Mutating a nanobody against a Tumebacillus repeat protein

The target was a tetratrico peptide repeat group 5 domain-containing protein from Tumebacillus, or possibly one domain of it. The site was a mostly helical surface mixing hydrophobic and acidic side chains.

Target sequence: MLSTTYHFLFDVEPALVCAHPDLDGLHCLAERLYQKGKLQQAEQLFLQALAHPELDVHTETKVSVLEHLGLIATRNKLYEDAVQYFELALQAIDQA

Starting nanobody: DVQLVESGGGLVHPGGSLRLSCAASGRTSNIMVMGWFRQAPGKDREFVAAIKRSGDSTYYADSVQGRFTISRDNDKNSVYLQMNSLKPEDTAVYYCAATYGLRGVPEPESYFYWGRGTQVTVSS

Structure prediction before any mutation:
Amino acid sequence: MLSTTYHFLFDVEPALVCAHPDLDGLHCLAERLYQKGKLQQAEQLFLQALAHPELDVHTETKVSVLEHLGLIATRNKLYEDAVQYFELALQAIDQA
Amino acid sequence: DVQLVESGGGLVHPGGSLRLSCAASGRTSNIMVMGWFRQAPGKDREFVAAIKRSGDSTYYADSVQGRFTISRDNDKNSVYLQMNSLKPEDTAVYYCAATYGLRGVPEPESYFYWGRGTQVTVSS
Repeated sequence: MLSTTYHFLFDVEPALVCAHPDLDGLHCLAERLYQKGKLQQAEQLFLQALAHPELDVHTETKVSVLEHLGLIATRNKLYEDAVQYFELALQAIDQA
Repeated sequence: DVQLVESGGGLVHPGGSLRLSCAASGRTSNIMVMGWFRQAPGKDREFVAAIKRSGDSTYYADSVQGRFTISRDNDKNSVYLQMNSLKPEDTAVYYCAATYGLRGVPEPESYFYWGRGTQVTVSS
């Protein structure tokens, strides 16, 4: 079942809704929103993924989330903050 | 999860000072902003001050600018609010808050984690 919560709350086309409501679902939807240029919506979902209790055991997802947050911060001209996100992504790779 | 624990509240006369502390524990490595909100009886929770993890970027509500100073220790797991020249209108429960994001710093809905609060009472 597609997550109608994400579709309804974030005004996302049904074809963009990912199949899983868990961490992978949050990440998948956030990436699709990012690719569509809906950066504010993508950021909200990336932040929810970052708060997810299981993120730390899913290194590839954690790296992707942190990198996208860094890219969004860069687009907002928050360069020092973007560096912090990128450094956290590097730390996640080193700790894997 | 992140746990936030405030301390340092109390009763003080107008013109006095207090220093609030907030200690963060748990999954703290990704916290980008920590701040303080306050809520007086019968009023909405209002922004007081915030500090970003990177640099010395600080934000203050107009009502406290020049009187309050937010700071963060070197390990970045604790934040402090130095409150000088306290006024009766500063009376409130002060809440520590933390978020992984960078947007909407003065907006309470931008913060993922909240402490239980510490009471500050300014009374003659």

The nanobody began with all three binding loops on the target, including Arg27, Asn30 and Met32 in CDR1, Lys52 to Ser54 in CDR2, and Tyr100, Leu102, Arg103 and Phe112 in CDR3. Numbering is sequential along each chain and follows no antibody scheme. All structures and binding effects here came from computation, and none was measured.

The first variant carried L102I, at a CDR3 leucine that rested against the target's Leu78, Asp81 and Tyr85. It was worth a look because it greatly improved predicted binding, and it became the best design so far. Isoleucine touched the same residues, so the contacts did not explain the gain. Perhaps branching nearer the backbone fitted the spot better.

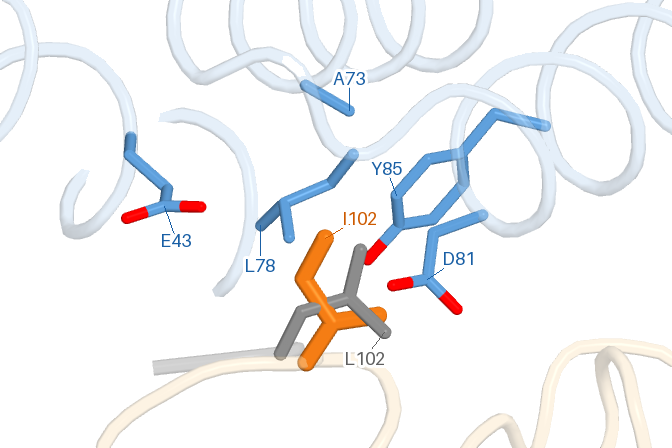
L102I, with the old side chain in gray, the new one in orange, and target residues including Leu78, Asp81 and Tyr85 in blue. Dashes in these pictures mark polar contacts in a single prediction; the text goes by what most predictions agree on, which may be fewer bonds.

I102F put an aromatic ring in place of that isoleucine. Modelled in complex with the target, this variant seemed a weaker binder, so isoleucine stayed. The ring also reached the target's Glu43 and Ala73, while the binder's Ser54 stopped packing against the target's Asp81. Its bulk may have disturbed the neighboring loop.

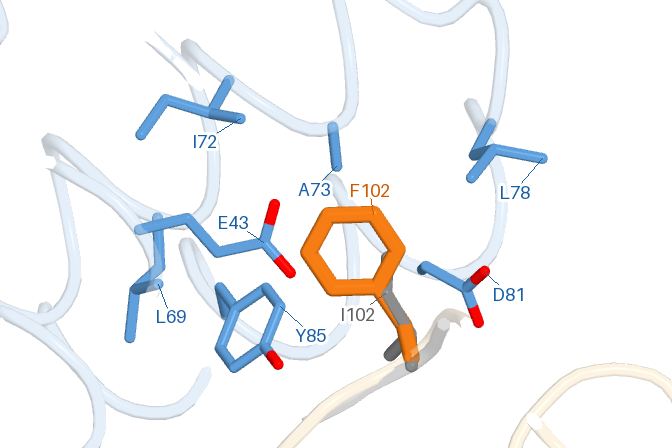
I102F among the target's Glu43, Ala73, Leu78, Asp81 and Tyr85.

F112Y added a hydroxyl to a CDR3 ring lying on the target's Leu47 and Ala51. Computed binding was essentially unaltered, and Phe112 was retained. Tyrosine met the same partners, suggesting that the shared ring did the work.

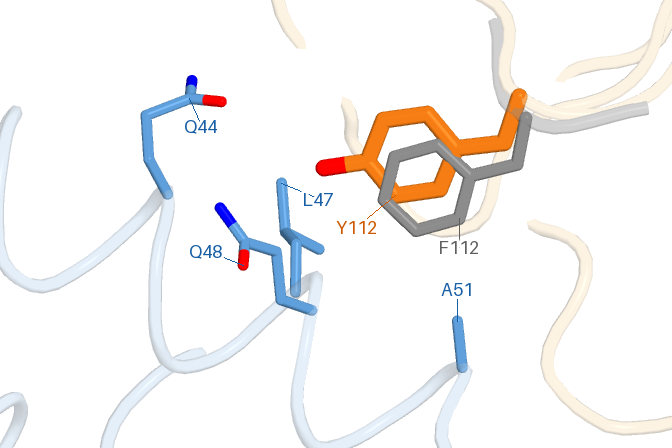
F112Y beside the target's Gln44, Leu47, Gln48 and Ala51.

K52M replaced the CDR2 lysine that formed a salt bridge with the target's Asp81. The variant and the best design so far were predicted to bind about equally, and lysine stayed. Methionine only grazed Asp81, so the bridge probably added little, as can happen when water competes for both charges.

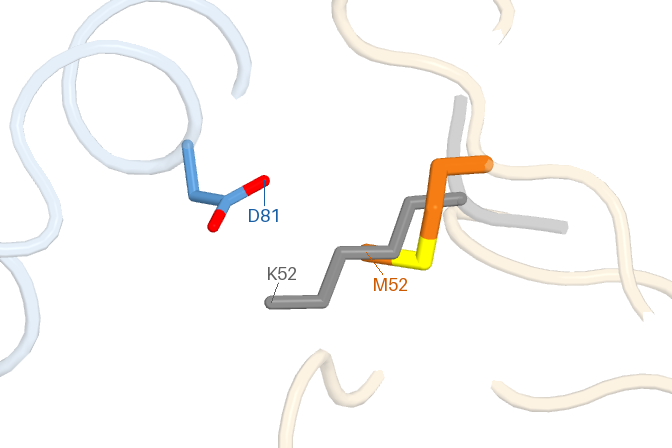
K52M next to the target's Asp81.

M32F changed a CDR1 methionine nestled against the target's Asp81, Gln84 and Tyr85. The variant lost a great deal of predicted affinity and was dropped. Phenylalanine traded Asp81 for the target's Leu88, and the binder's Ser54 also lost its packing on Asp81. A rigid ring probably could not settle where the flexible chain had.

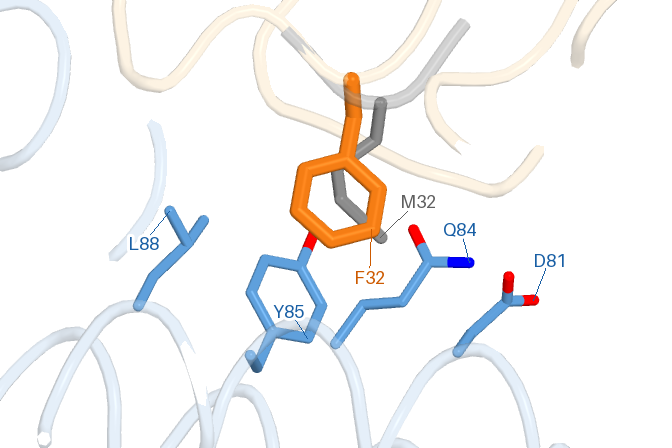
M32F with the target's Asp81, Gln84, Tyr85 and Leu88.

G101F gave a large side chain to a CDR3 glycine that only brushed the target's Leu47 and Tyr85. The model suggested that this severely hindered recognition, so glycine remained. No reliable bound structure emerged. There may have been no room for a ring, or the loop may have needed glycine's backbone freedom.

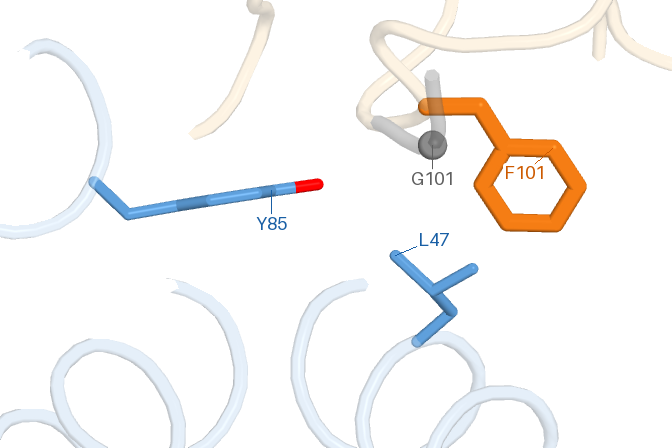
G101F near the target's Leu47 and Tyr85.

Y100L altered a CDR3 tyrosine that lay against the target's Leu50 and Ala51 and hydrogen bonded through its backbone to Tyr85. It merited attention because predicted binding improved, and it was carried forward. Leucine kept those interactions, while the binder's Ile102 gained contact with the target's Ala73, and its Arg103 with the target's Leu78. The smaller side chain may have let the loop sit closer.

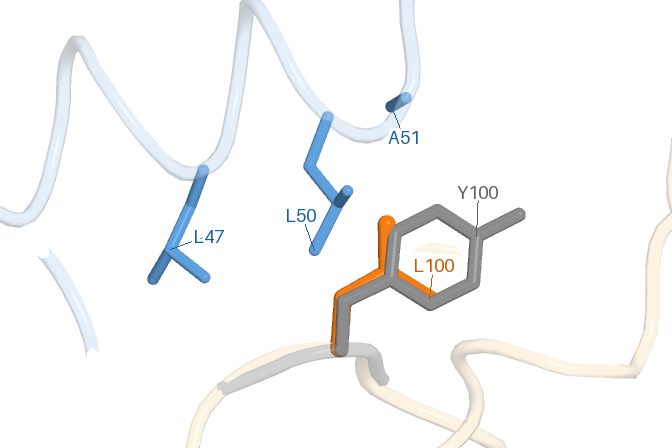
Y100L against the target's Leu47, Leu50 and Ala51.

M32G removed the CDR1 side chain then touching the target's Gln84 and Tyr85. In the model, this variant appeared a far weaker binder, and it was discarded. It could not be placed on the target with confidence. Since both a ring and the loss of the side chain fared badly, methionine probably supplied a particular fit.

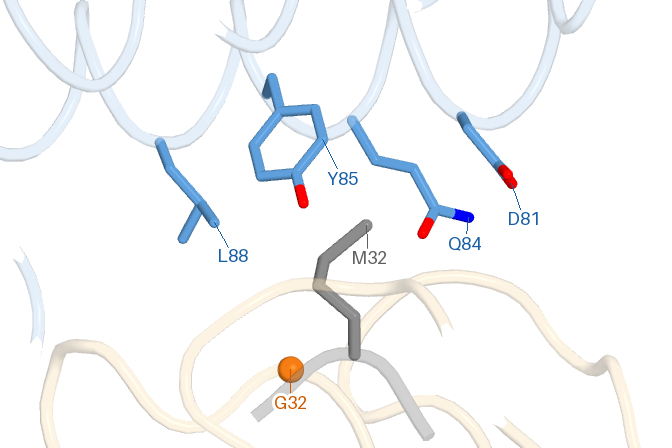
M32G beside the target's Asp81, Gln84, Tyr85 and Leu88.

I102R brought a positive charge to where isoleucine contacted the target's Ala73, Leu78, Asp81 and Tyr85. Computed binding was much weaker, and isoleucine stayed. Arginine formed a salt bridge with the target's Glu43 but left Tyr85, and the binder's Ser54 lost its hydrogen bond to Asp81. The new bridge apparently could not repay the disruption from a long, charged chain.

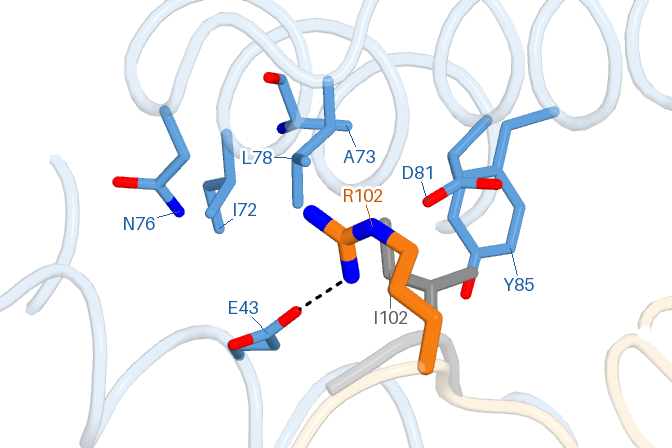
I102R among the target's Glu43, Ala73, Leu78, Asp81 and Tyr85.

I102L restored the original leucine at that same spot. Against the best design so far, it was predicted to bind far more weakly and was rejected. Leucine held on to the target's Asp81 and Tyr85 but lost Ala73 and Leu78, and the hydrogen bond from the binder's Ser54 to Asp81 vanished again. Leucine and isoleucine are isomers, so shape was the likely cause.

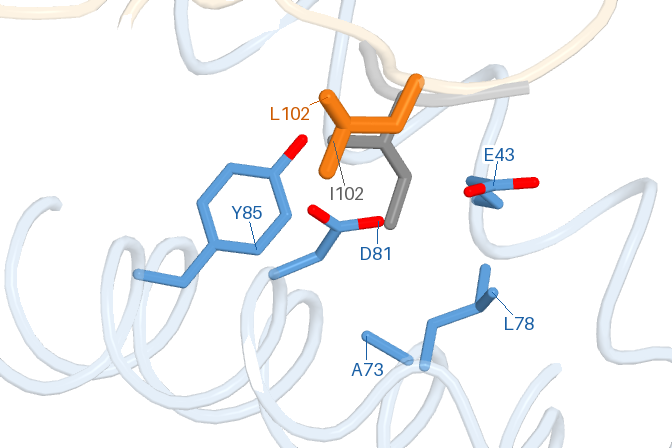
I102L with the target's Ala73, Leu78, Asp81 and Tyr85.

S54Q and R103E came together. In CDR2, Ser54 had touched the target's Glu80 and Gln84 and hydrogen bonded to Asp81. In CDR3, Arg103 had met the target's Gln40 and Leu78 and formed a salt bridge with Glu43. The variant lost much of its predicted affinity and was set aside, with no dependable complex to inspect. Glutamate may have repelled Glu43, or glutamine may have crowded CDR2, but their effects could not be separated.

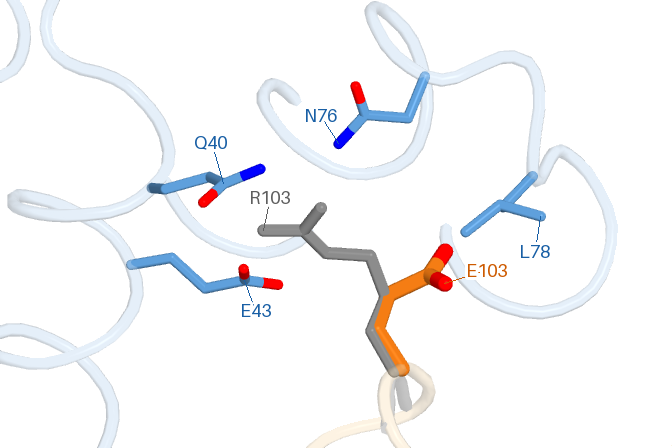
R103E, with the variant laid onto the earlier design's pose, near the target's Gln40, Glu43, Asn76 and Leu78.

I102K swapped lysine for the isoleucine on the target's Ala73, Leu78, Asp81 and Tyr85. The model indicated greatly hindered recognition, and the mutation was not kept. Its placement was uncertain, but as with arginine, a long, charged chain probably suited this partly hydrophobic patch poorly, despite the acids nearby.

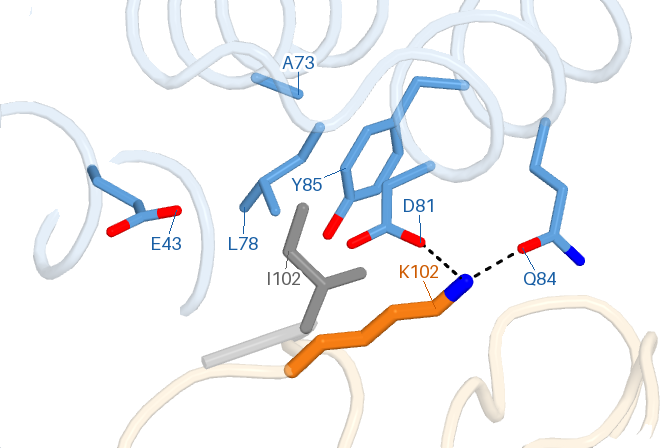
I102K among the target's Glu43, Ala73, Leu78, Asp81 and Tyr85.

M32L and K52Y jointly replaced the methionine on the target's Gln84 and Tyr85 and the lysine paired with its Asp81. The pair was worth a look because it sharply impaired predicted binding, and neither was adopted. No trustworthy arrangement was found. Earlier sensitivity at position 32 made leucine a suspect, though a bulky tyrosine at 52 could also have been responsible.

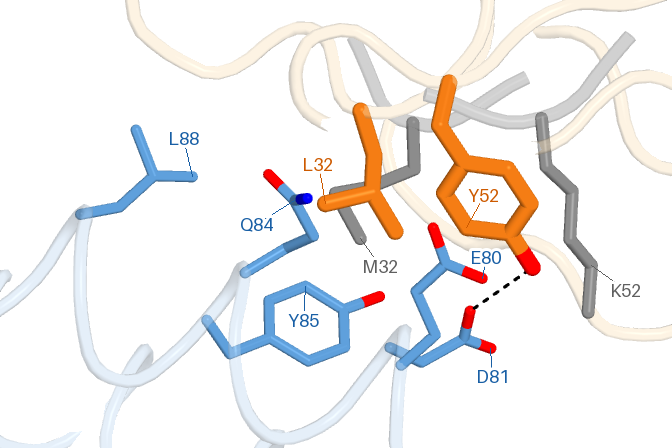
M32L and K52Y with the target's Glu80, Asp81, Gln84, Tyr85 and Leu88.

N30Y enlarged a CDR1 asparagine that leaned on the target's Leu50. Modelled with the target, the variant seemed a stronger binder and became the best design so far. Tyrosine kept Leu50, reached the target's Lys62, Leu66 and Leu88, and hydrogen bonded to Lys62. Nearby, the binder's Arg27 gained packing on the target's Asp56 but lost a hydrogen bond to the Ala51 backbone. The ring probably helped by covering leucines while offering the lysine a polar partner.

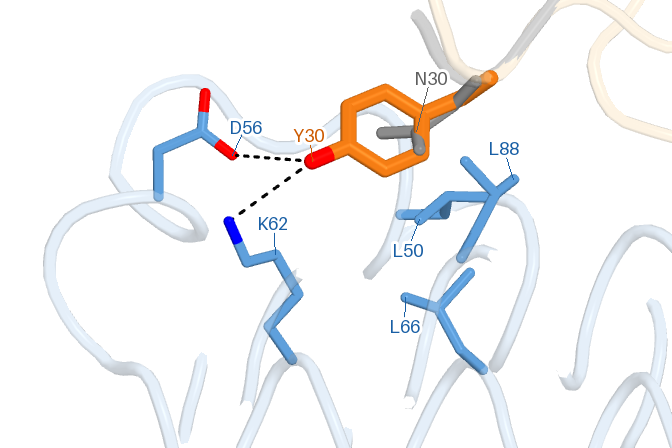
N30Y beside the target's Leu50, Asp56, Lys62, Leu66 and Leu88.

G55P and I102V changed a CDR2 glycine that skimmed the target's Glu80 and the isoleucine on its Ala73, Leu78, Asp81 and Tyr85. Computed binding was tighter, and both were carried forward. Proline only lightly met the target's Glu80 and Gln84, and valine kept just Asp81 and Tyr85, so the contacts offered no explanation. Proline may have stiffened CDR2 while valine preserved isoleucine's early branching, but neither could be credited alone.

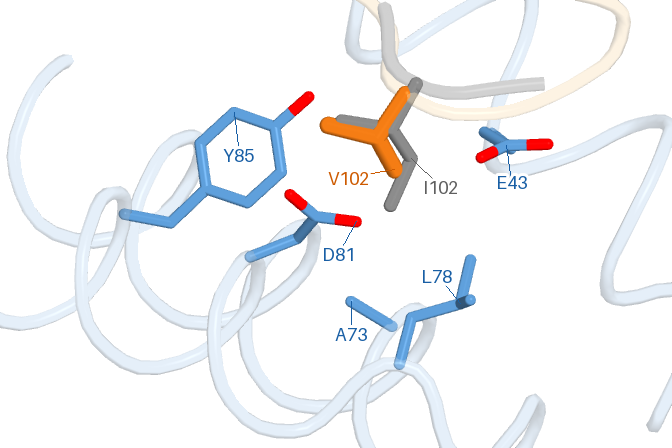
I102V with the target's Ala73, Leu78, Asp81 and Tyr85.

Y30R replaced the tyrosine spanning the target's Leu50, Lys62, Leu66 and Leu88. Compared with the best design so far, the variant was predicted to bind more weakly, and tyrosine stayed. Arginine made a salt bridge to the target's Asp56 and a hydrogen bond to the Leu50 backbone, but left Leu66 and Leu88 and put its charge close to Lys62. Lost packing and repulsion probably outweighed the new bonds.

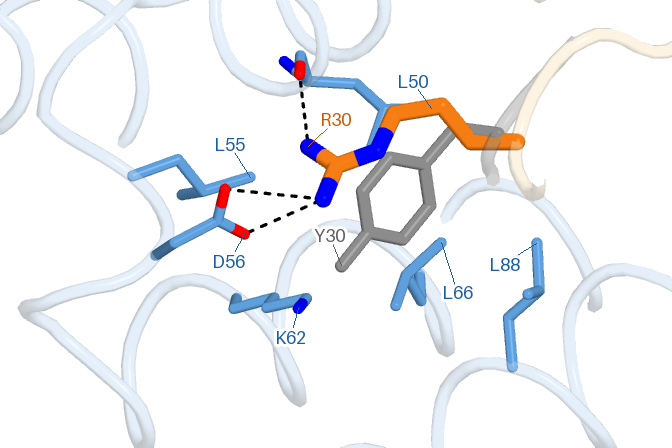
Y30R among the target's Leu50, Asp56, Lys62, Leu66 and Leu88.

The overall best design carried N30Y, G55P, Y100L and L102V relative to the start. It was predicted to bind far better than the starting nanobody, with a confidently modelled interface.

Final sequence: DVQLVESGGGLVHPGGSLRLSCAASGRTSYIMVMGWFRQAPGKDREFVAAIKRSPDSTYYADSVQGRFTISRDNDKNSVYLQMNSLKPEDTAVYYCAATLGVRGVPEPESYFYWGRGTQVTVSS

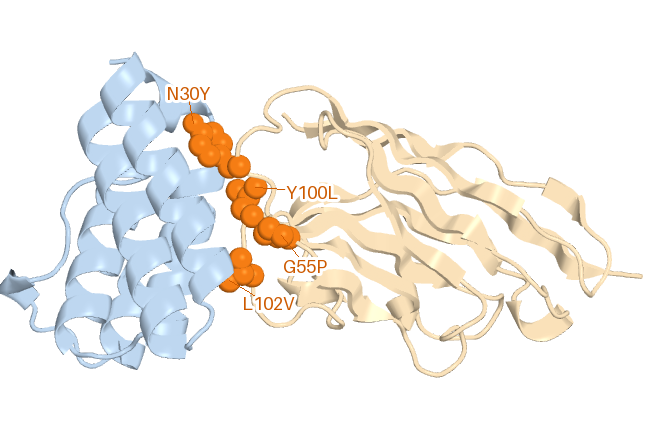
The whole final complex, with the target in pale blue, the binder in pale orange, and side chains that differ from the start as orange spheres.

For this target, the predictions favored a compact hydrophobic side chain at binder position 102, branched next to the backbone and resting on the target's Asp81 and Tyr85: isoleucine, or valine when accompanied by Pro55. They also favored methionine at 32, glycine at 101, leucine at 100 over the target's Leu50 and Ala51, and tyrosine at 30 to cover the leucines around its Lys62. Either aromatic ring tried at 112 served, and the charge at 52 seemed dispensable. The binder's Arg27 and Arg103 kept salt bridges to the target's Asp56 and Glu43, and its Arg53 and Ser54 supplied hydrogen bonds, though none of these was tested alone.

The predictions argued against leucine, phenylalanine or a positive charge at 102, phenylalanine or glycine at 32, a ring at 101 and arginine at 30, as well as S54Q with R103E and M32L with K52Y. Despite the site's many acids, they rewarded a well-fitting shape more than an added salt bridge.